User: The target is 14-3-3-like protein GF14 iota isoform X1 from Camelina sativa, possibly just one domain, and the binder is a nanobody.

Target: MSSSGSDKERETFVYMTKLSEQAERYDEMVETMKKVARVNSELTVEERNRLSVGYKNVIRARRASWKIMSSIKQNEECKGNESNVKHIKGYRQKVEDELANICQDILKPH

Starting nanobody: QVQLVESGGGLVQSGDSLRLSCTASGRFKYIDSVGWYRQAPGKRRELVADIDDDGGTNYADSVKGRFTISRDNTKDTVYLQMNSLKPEDTAVYYCNAKYALGRLQYWGKGTQVTVSS

This is the structural model for those sequences.
């Protein structure tokens, strides 16, 4: 029954993942679940399902951000605001890069 | 790494129906955006239908009214219902999943559909 330092650490990470899910803080949820996986290489079925929920929400949020930036870009193009269009493209690229990194993280074997 | 598994192909007669399935296998089964493509011998691969994560669909003109793409979010599976099949529909059908706005794409191995007259 004894808990080692890593067992207690794992239990804390699992609990924090549940809290972050309830609080709808999905970026933190995903990062905390990754810590669980690092302590123990195998996740339970429930833990894998939570990780999936977390990633789905993180991806959805980035896609929503991308759609917003694209809508704003279109409006600024119609107004002829070339400087703002350039700024929006840069910011949208940042969101695109984040989304790509998140998807690569999901799809890599571990 | 994700693998896409197609199923449901086969040999059928003109006028028959088939349903193709595409399921992600591996650690993460989420399918973000899916397209069905087909390639007949000697022809280029062409889009048949696609569906995004919001349920928006698009179809090639040659299959409108006969084929239906759908997804079951509870099973993380995308289907292509093919009705009123014609010999011209004979091809290898491939599932294509897109992530990160198309920066990451995965292809299945394909499933053969053969429609005899």
């Amino acid at each position: 029954m004894s808990s080692s330092g890593s067992d207690k650490e794992r239990e804390t990470f699992v609990y924090m993942t549940k809290l972050s899910e309830q609080a709808e803080r999905y970026d933190e949820m995903v990062e905390t679940m990754k810590k669980v996986a690092r302590v123990n290489s195998e996740l339970t079925v429930e833990e894998r399902n939570r990780l999936s929920v977390g990633y789905k929400n993180v991806i959805r949020a980035r896609r929503a951000s991308w759609k917003i930036m694209s809508s704003i870009k279109q409006n600024e193009e119609c107004k002829g605001n070339e400087s703002n269009v350039k700024h929006i493209k840069g910011y949208r690229q940042k969101v695109e890069d984040e989304l790509a990194n998140i998807c690569q993280d999901i799809l890599k074997p571990h | 790494q994700v693998q896409l598994v197609e199923s449901g192909g086969g040999l059928v007669q003109s006028g028959d129906s088939l349903r193709l399935s595409c399921t992600a296998s591996g650690r993460f089964k989420y399918i973000d955006s899916v397209g069905w493509y087909r390639q007949a011998p000697g022809k280029r691969r062409e889009l048949v239908a696609d569906i995004d994560d919001d349920g928006g669909t698009n179809y090639a003109d040659s299959v409108k009214g006969r084929f239906t793409i759908s997804r079951d979010n509870t099973k993380d599976t995308v289907y292509l219902q093919m009705n009123s099949l014609k010999p011209e529909d004979t091809a290898v059908y491939y599932c294509n999943a897109k992530y990160a706005l198309g920066r990451l794409q995965y292809w299945g191995k394909g499933t053969q559909v053969t429609v005899s007259s």

What is the site like?

Advisor: It is mostly helical, with a basic patch around target Lys56 and Arg63 and a greasy stretch including Leu99, Cys103 and Leu107. Numbering is sequential along each chain, not by an antibody scheme. All structures and binding effects here are computed estimates, untested by experiment.

User: Binder Tyr30, in CDR1, rests against target Lys56. Say whether Tyr30Arg raises predicted binding.

Advisor: It doesn't; it lowers it. No reliable pose emerges, so new contacts are unknown. A positive charge probably suits this basic patch poorly.

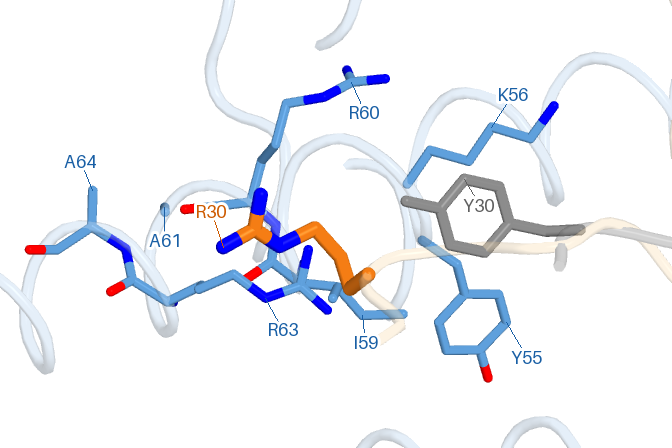
Tyr30Arg, overlaid on the earlier pose near target Lys56 and Arg63, with the old side chain gray, the new one orange and target residues blue. Throughout, dashed lines are the polar contacts of just the one model drawn; the text follows the consensus of the predictions, so the two can differ.

User: Binder Tyr99, in CDR3, lies against target Cys103 and Leu107. Does Tyr99Asn weaken or strengthen modelled binding?

Advisor: It weakens it, and the binder's placement becomes uncertain. A short polar amide presumably cannot cover that greasy surface.

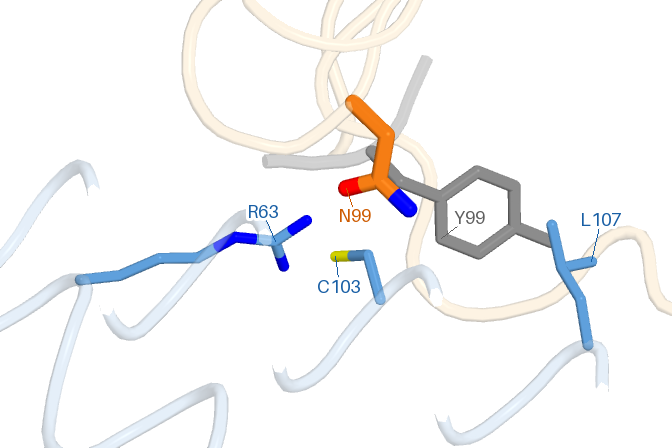
Tyr99Asn near target Arg63, Cys103 and Leu107.

User: Binder Phe28, in CDR1, has no lasting target contact. Is the Phe28Val candidate a stronger predicted binder?

Advisor: No, it's weaker, with no dependable pose. Contacts don't explain this, though the residue may help shape its loop.

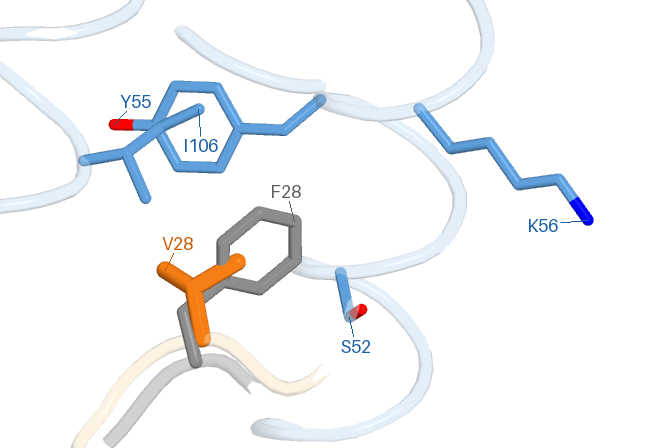
Phe28Val near target Ser52, Tyr55, Lys56 and Ile106.

User: Next, Phe28Asp and Tyr99Met together replace that noncontacting ring and the one on target Cys103 and Leu107. Choose a label for the predicted effect: beneficial, detrimental or neutral.

Advisor: Detrimental. The complex is too uncertain to read, and either edit could be responsible.

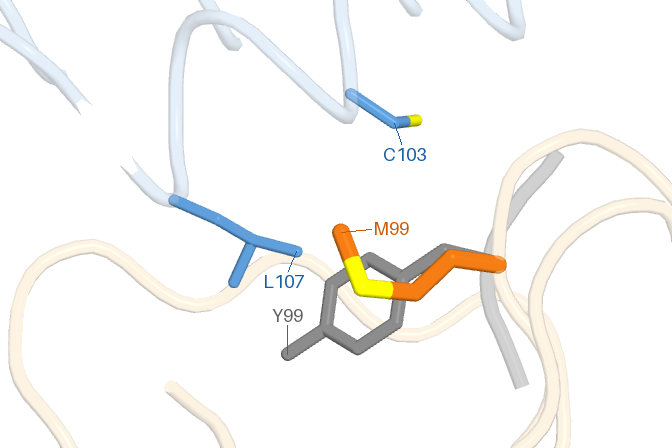
Tyr99Met beside target Cys103 and Leu107.

User: Binder Leu104, in CDR3, touches target Cys103 and Gln104. Can Leu104Asp be regarded as beneficial for predicted engagement?

Advisor: No, it is detrimental, and no convincing pose forms. Burying a charge against this largely nonpolar surface is probably costly.

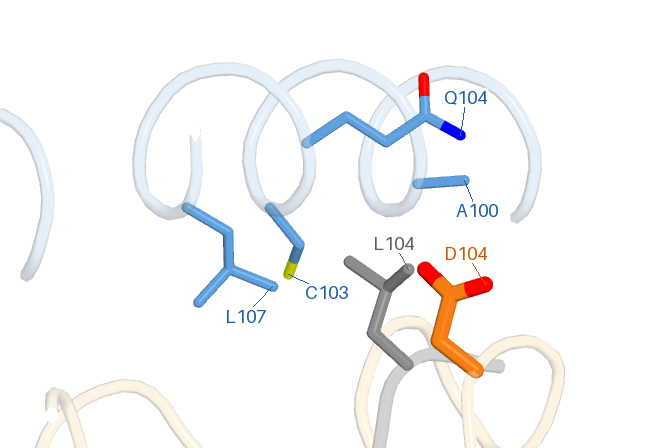
Leu104Asp beside target Ala100, Cys103, Gln104 and Leu107.

User: Binder Asp32, in CDR1, forms a salt bridge with target Arg63. Say whether Asp32Val raises computed binding.

Advisor: It doesn't; it lowers it and leaves the pose in doubt. Valine cannot pair with arginine's charge, which may help anchor the loop. The starting nanobody remains the best design so far.

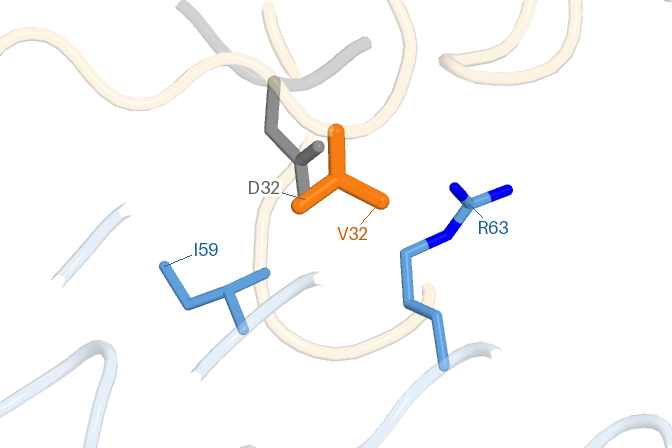
Asp32Val near target Ile59 and Arg63.

User: Back at binder Leu104, against target Cys103 and Gln104, does Leu104Tyr weaken or strengthen predicted binding?

Advisor: It strengthens it, and the edit is kept. The tyrosine covers target Ala100, Cys103, Gln104 and Leu107, and hydrogen-bonds to Gln104 and the Ala100 backbone. A broad ring with a polar tip seems to suit this spot. Meanwhile, binder Arg103 settles against target Ala100 but loses its salt bridge to Glu96, and binder Val2 leaves target Leu107.

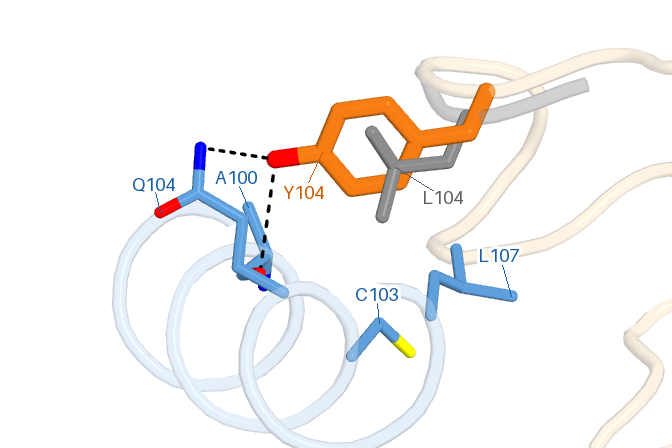
Leu104Tyr beside target Ala100, Cys103, Gln104 and Leu107.

User: Binder Ile31, in CDR1, makes no consistent contact. Is the Ile31Thr candidate a stronger modelled binder?

Advisor: Yes, stronger, so it joins Tyr104 in the best design so far. Thr31 hydrogen-bonds through its backbone to target Arg63. The smaller, more polar side chain may therefore act indirectly, letting the loop settle.

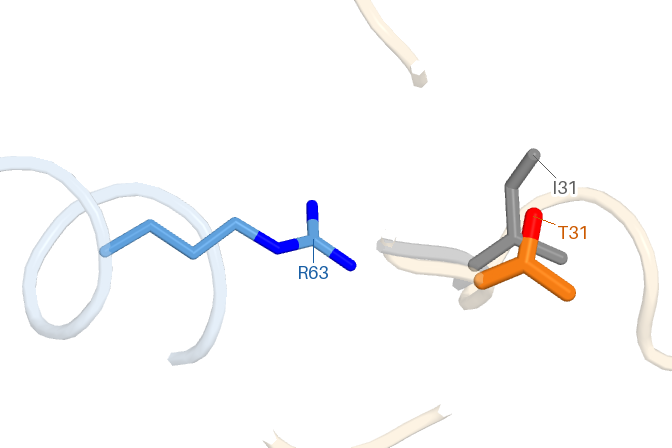
Ile31Thr near target Arg63.

User: Binder Tyr104 now has that packing and hydrogen bonding around target Ala100 and Gln104. Which predicted label fits Tyr104Ser: beneficial, detrimental or neutral?

Advisor: Detrimental, by a wide margin. Serine only grazes target Leu107, and binder Ala100 loses target Leu99, although binder Arg103 regains its bridge to Glu96. A hydroxyl seems of little use without the ring's reach.

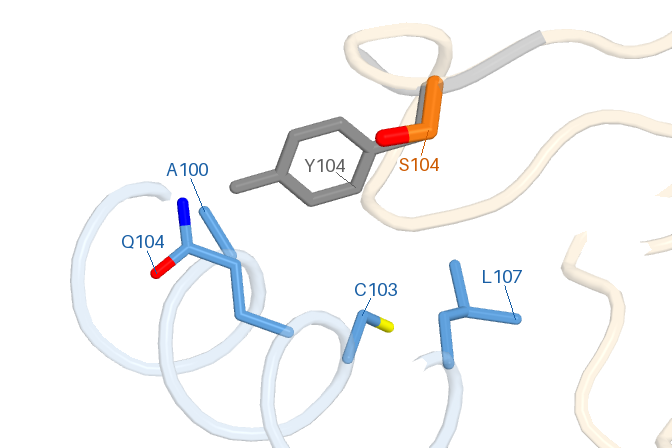
Tyr104Ser beside target Ala100, Cys103, Gln104 and Leu107.

User: Binder Tyr30 now nestles among target Ser52, Tyr55, Lys56, Ile59 and Ile106. It hydrogen-bonds to Ser52 and, by its backbone, to Arg63. Can Tyr30Phe be regarded as beneficial in the predictions?

Advisor: No, it is inconsequential and isn't kept. Phenylalanine preserves the packing and backbone bond but lacks the Ser52 bond, and binder Arg27 slips off target Leu107. The ring appears to matter more than its hydroxyl.

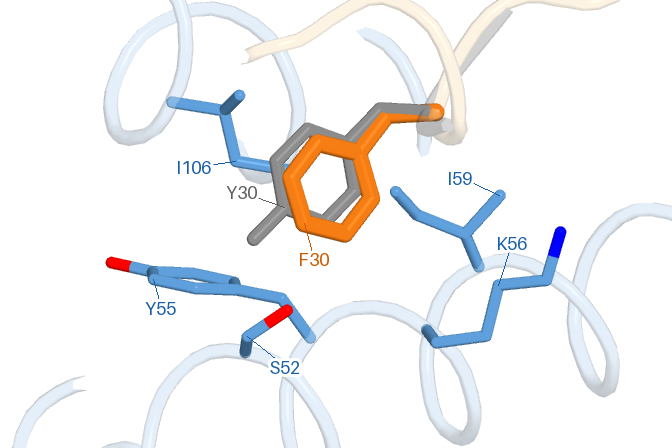
Tyr30Phe among target Ser52, Tyr55, Lys56, Ile59 and Ile106.

User: Binder Phe28 still has no persistent contact. Say whether Phe28Leu raises predicted binding.

Advisor: It does, and it carries forward. Leucine makes no persistent contact either, so the interface doesn't explain the gain. It may fit the loop better than phenylalanine or the shorter valine, though valine was tried in an earlier design.

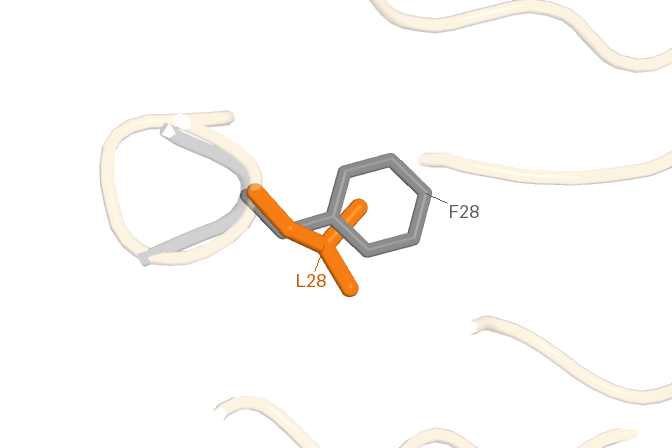
Phe28Leu, with no target residue close enough to draw.

User: Does Tyr104Asn, replacing the binder ring that spans target Ala100 to Leu107, weaken or strengthen computed binding?

Advisor: It weakens it greatly. Asparagine touches only target Leu107, and binder Ala100 loses target Leu99. The amide is probably too short to replace tyrosine's packing or hydrogen bonds.

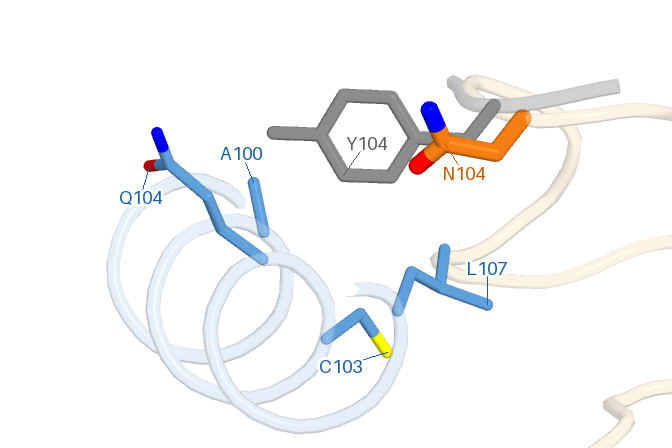
Tyr104Asn beside target Ala100, Cys103, Gln104 and Leu107.

User: Tyr104Gln puts a longer amide in place of that same ring. Is this candidate a stronger predicted binder than the best design so far?

Advisor: No, it's much weaker. Glutamine merely brushes the target residues tyrosine covered, and binder Arg103 shifts from target Ala100 to a salt bridge with Glu96. Length apparently cannot substitute for a broad, rigid face.

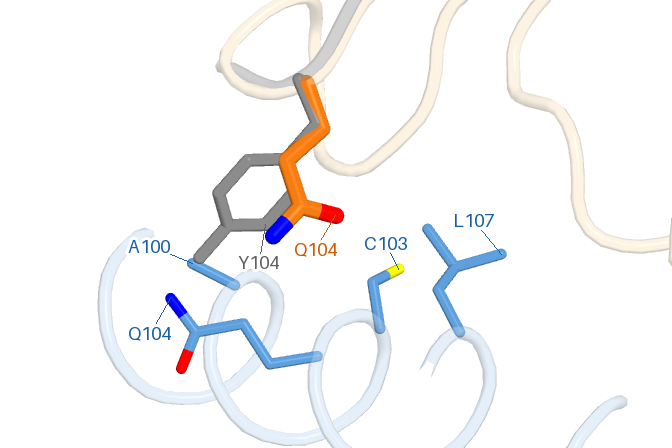
Tyr104Gln beside target Ala100, Cys103, Gln104 and Leu107.

User: Now take Tyr30Phe with Gly56Ile. Binder Tyr30 bonds to target Ser52 and Arg63 and contacts Tyr55, Lys56, Ile59 and Ile106, while binder Gly56, in CDR2, has no regular contact. Is the predicted effect beneficial, detrimental or neutral?

Advisor: Beneficial, and both edits are kept. Phe30 fills the same pocket without the Ser52 bond, and Ile56 makes no regular contact. Binder Asp53 gains salt bridges to target Lys56 and Arg60, and the binder's Lys29 backbone bonds to target Lys56. Tyr30Phe alone was neutral earlier, so Ile56 may be reshaping CDR2, but it is never tried alone.

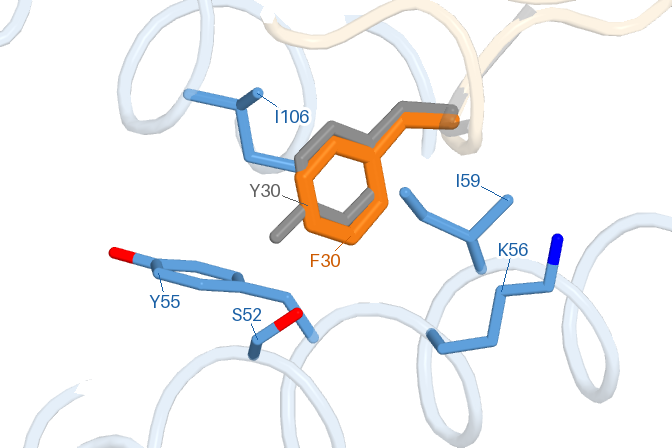
Tyr30Phe among target Ser52, Tyr55, Lys56, Ile59 and Ile106.

User: In CDR3, binder Leu101 touches target Trp66 and Leu99, while binder Arg103 bridges to target Asp97 and rests on Ala100. Can Leu101Ile with Arg103Glu be regarded as beneficial for modelled engagement?

Advisor: No, the pair is detrimental. Ile101 keeps leucine's partners, but Glu103 loses the bridge and hardly reaches target Ala100. Binder Tyr104 also loses its bond to target Gln104. Repulsion from target Glu96 and Asp97 is plausible, though neither edit is isolated.

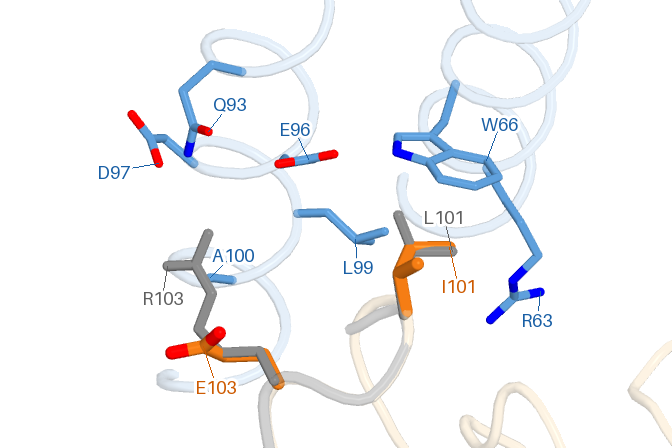
Leu101Ile and Arg103Glu near target Trp66, Glu96, Asp97, Leu99 and Ala100.

User: Binder Tyr104 packs and bonds around target Ala100 and Gln104, and binder Tyr106, also in CDR3, touches target Leu107. Say whether Tyr104His with Tyr106Phe raises predicted binding.

Advisor: It doesn't; it lowers it. His104 keeps the bond to target Ala100's backbone but otherwise contacts only Leu107. Phe106 stays on target Leu107, and binder Tyr99 gains Cys103. Histidine's smaller footprint is the likelier cause, but the edits are not separated.

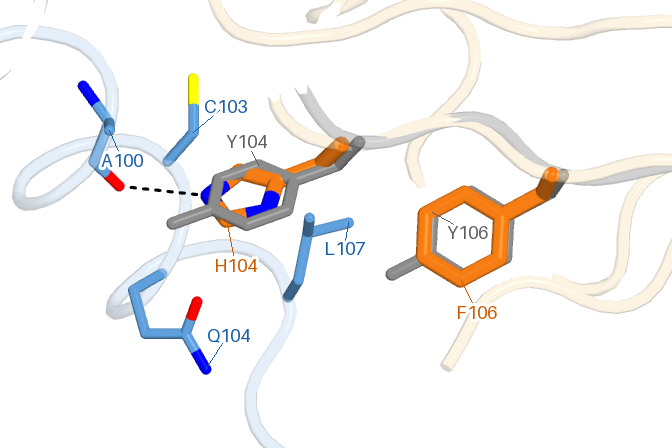
Tyr104His and Tyr106Phe beside target Ala100, Cys103, Gln104 and Leu107.

User: Which design is best overall?

Advisor: The one carrying Phe28Leu, Tyr30Phe, Ile31Thr, Gly56Ile and Leu104Tyr. It is predicted to bind far better than the start, with a confidently modelled interface.

Final nanobody: QVQLVESGGGLVQSGDSLRLSCTASGRLKFTDSVGWYRQAPGKRRELVADIDDDGITNYADSVKGRFTISRDNTKDTVYLQMNSLKPEDTAVYYCNAKYALGRYQYWGKGTQVTVSS

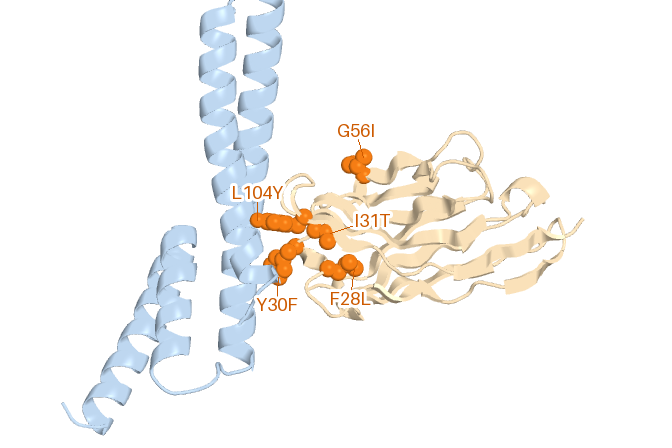
The final complex, with the target pale blue, the binder pale orange and the side chains that differ from the start as orange spheres.

User: What does this target want from a binder?

Advisor: The predictions favor aromatic packing flanked by complementary charges. Binder position 104 does best with tyrosine, which both covers and hydrogen-bonds to the helix around target Ala100 and Gln104. Binder position 30 suits phenylalanine or tyrosine against target Tyr55, Lys56, Ile59 and Ile106. Binder Tyr99, Ala100, Leu101 and Tyr106 supply further hydrophobic contact.

Binder Asp32, Asp53 and Asp54 meet the basic patch of target Lys56, Arg60, Arg63 and Lys67, while binder Arg103 pairs with target Asp97. The models also favor binder Leu28, Thr31 and, alongside Phe30, Ile56, probably through loop shape.

In the binder, they argue against serine, aspartate or amides at 104, arginine at 30, asparagine at 99, valine at 28 or 32 and, less certainly, a reversed charge at 103.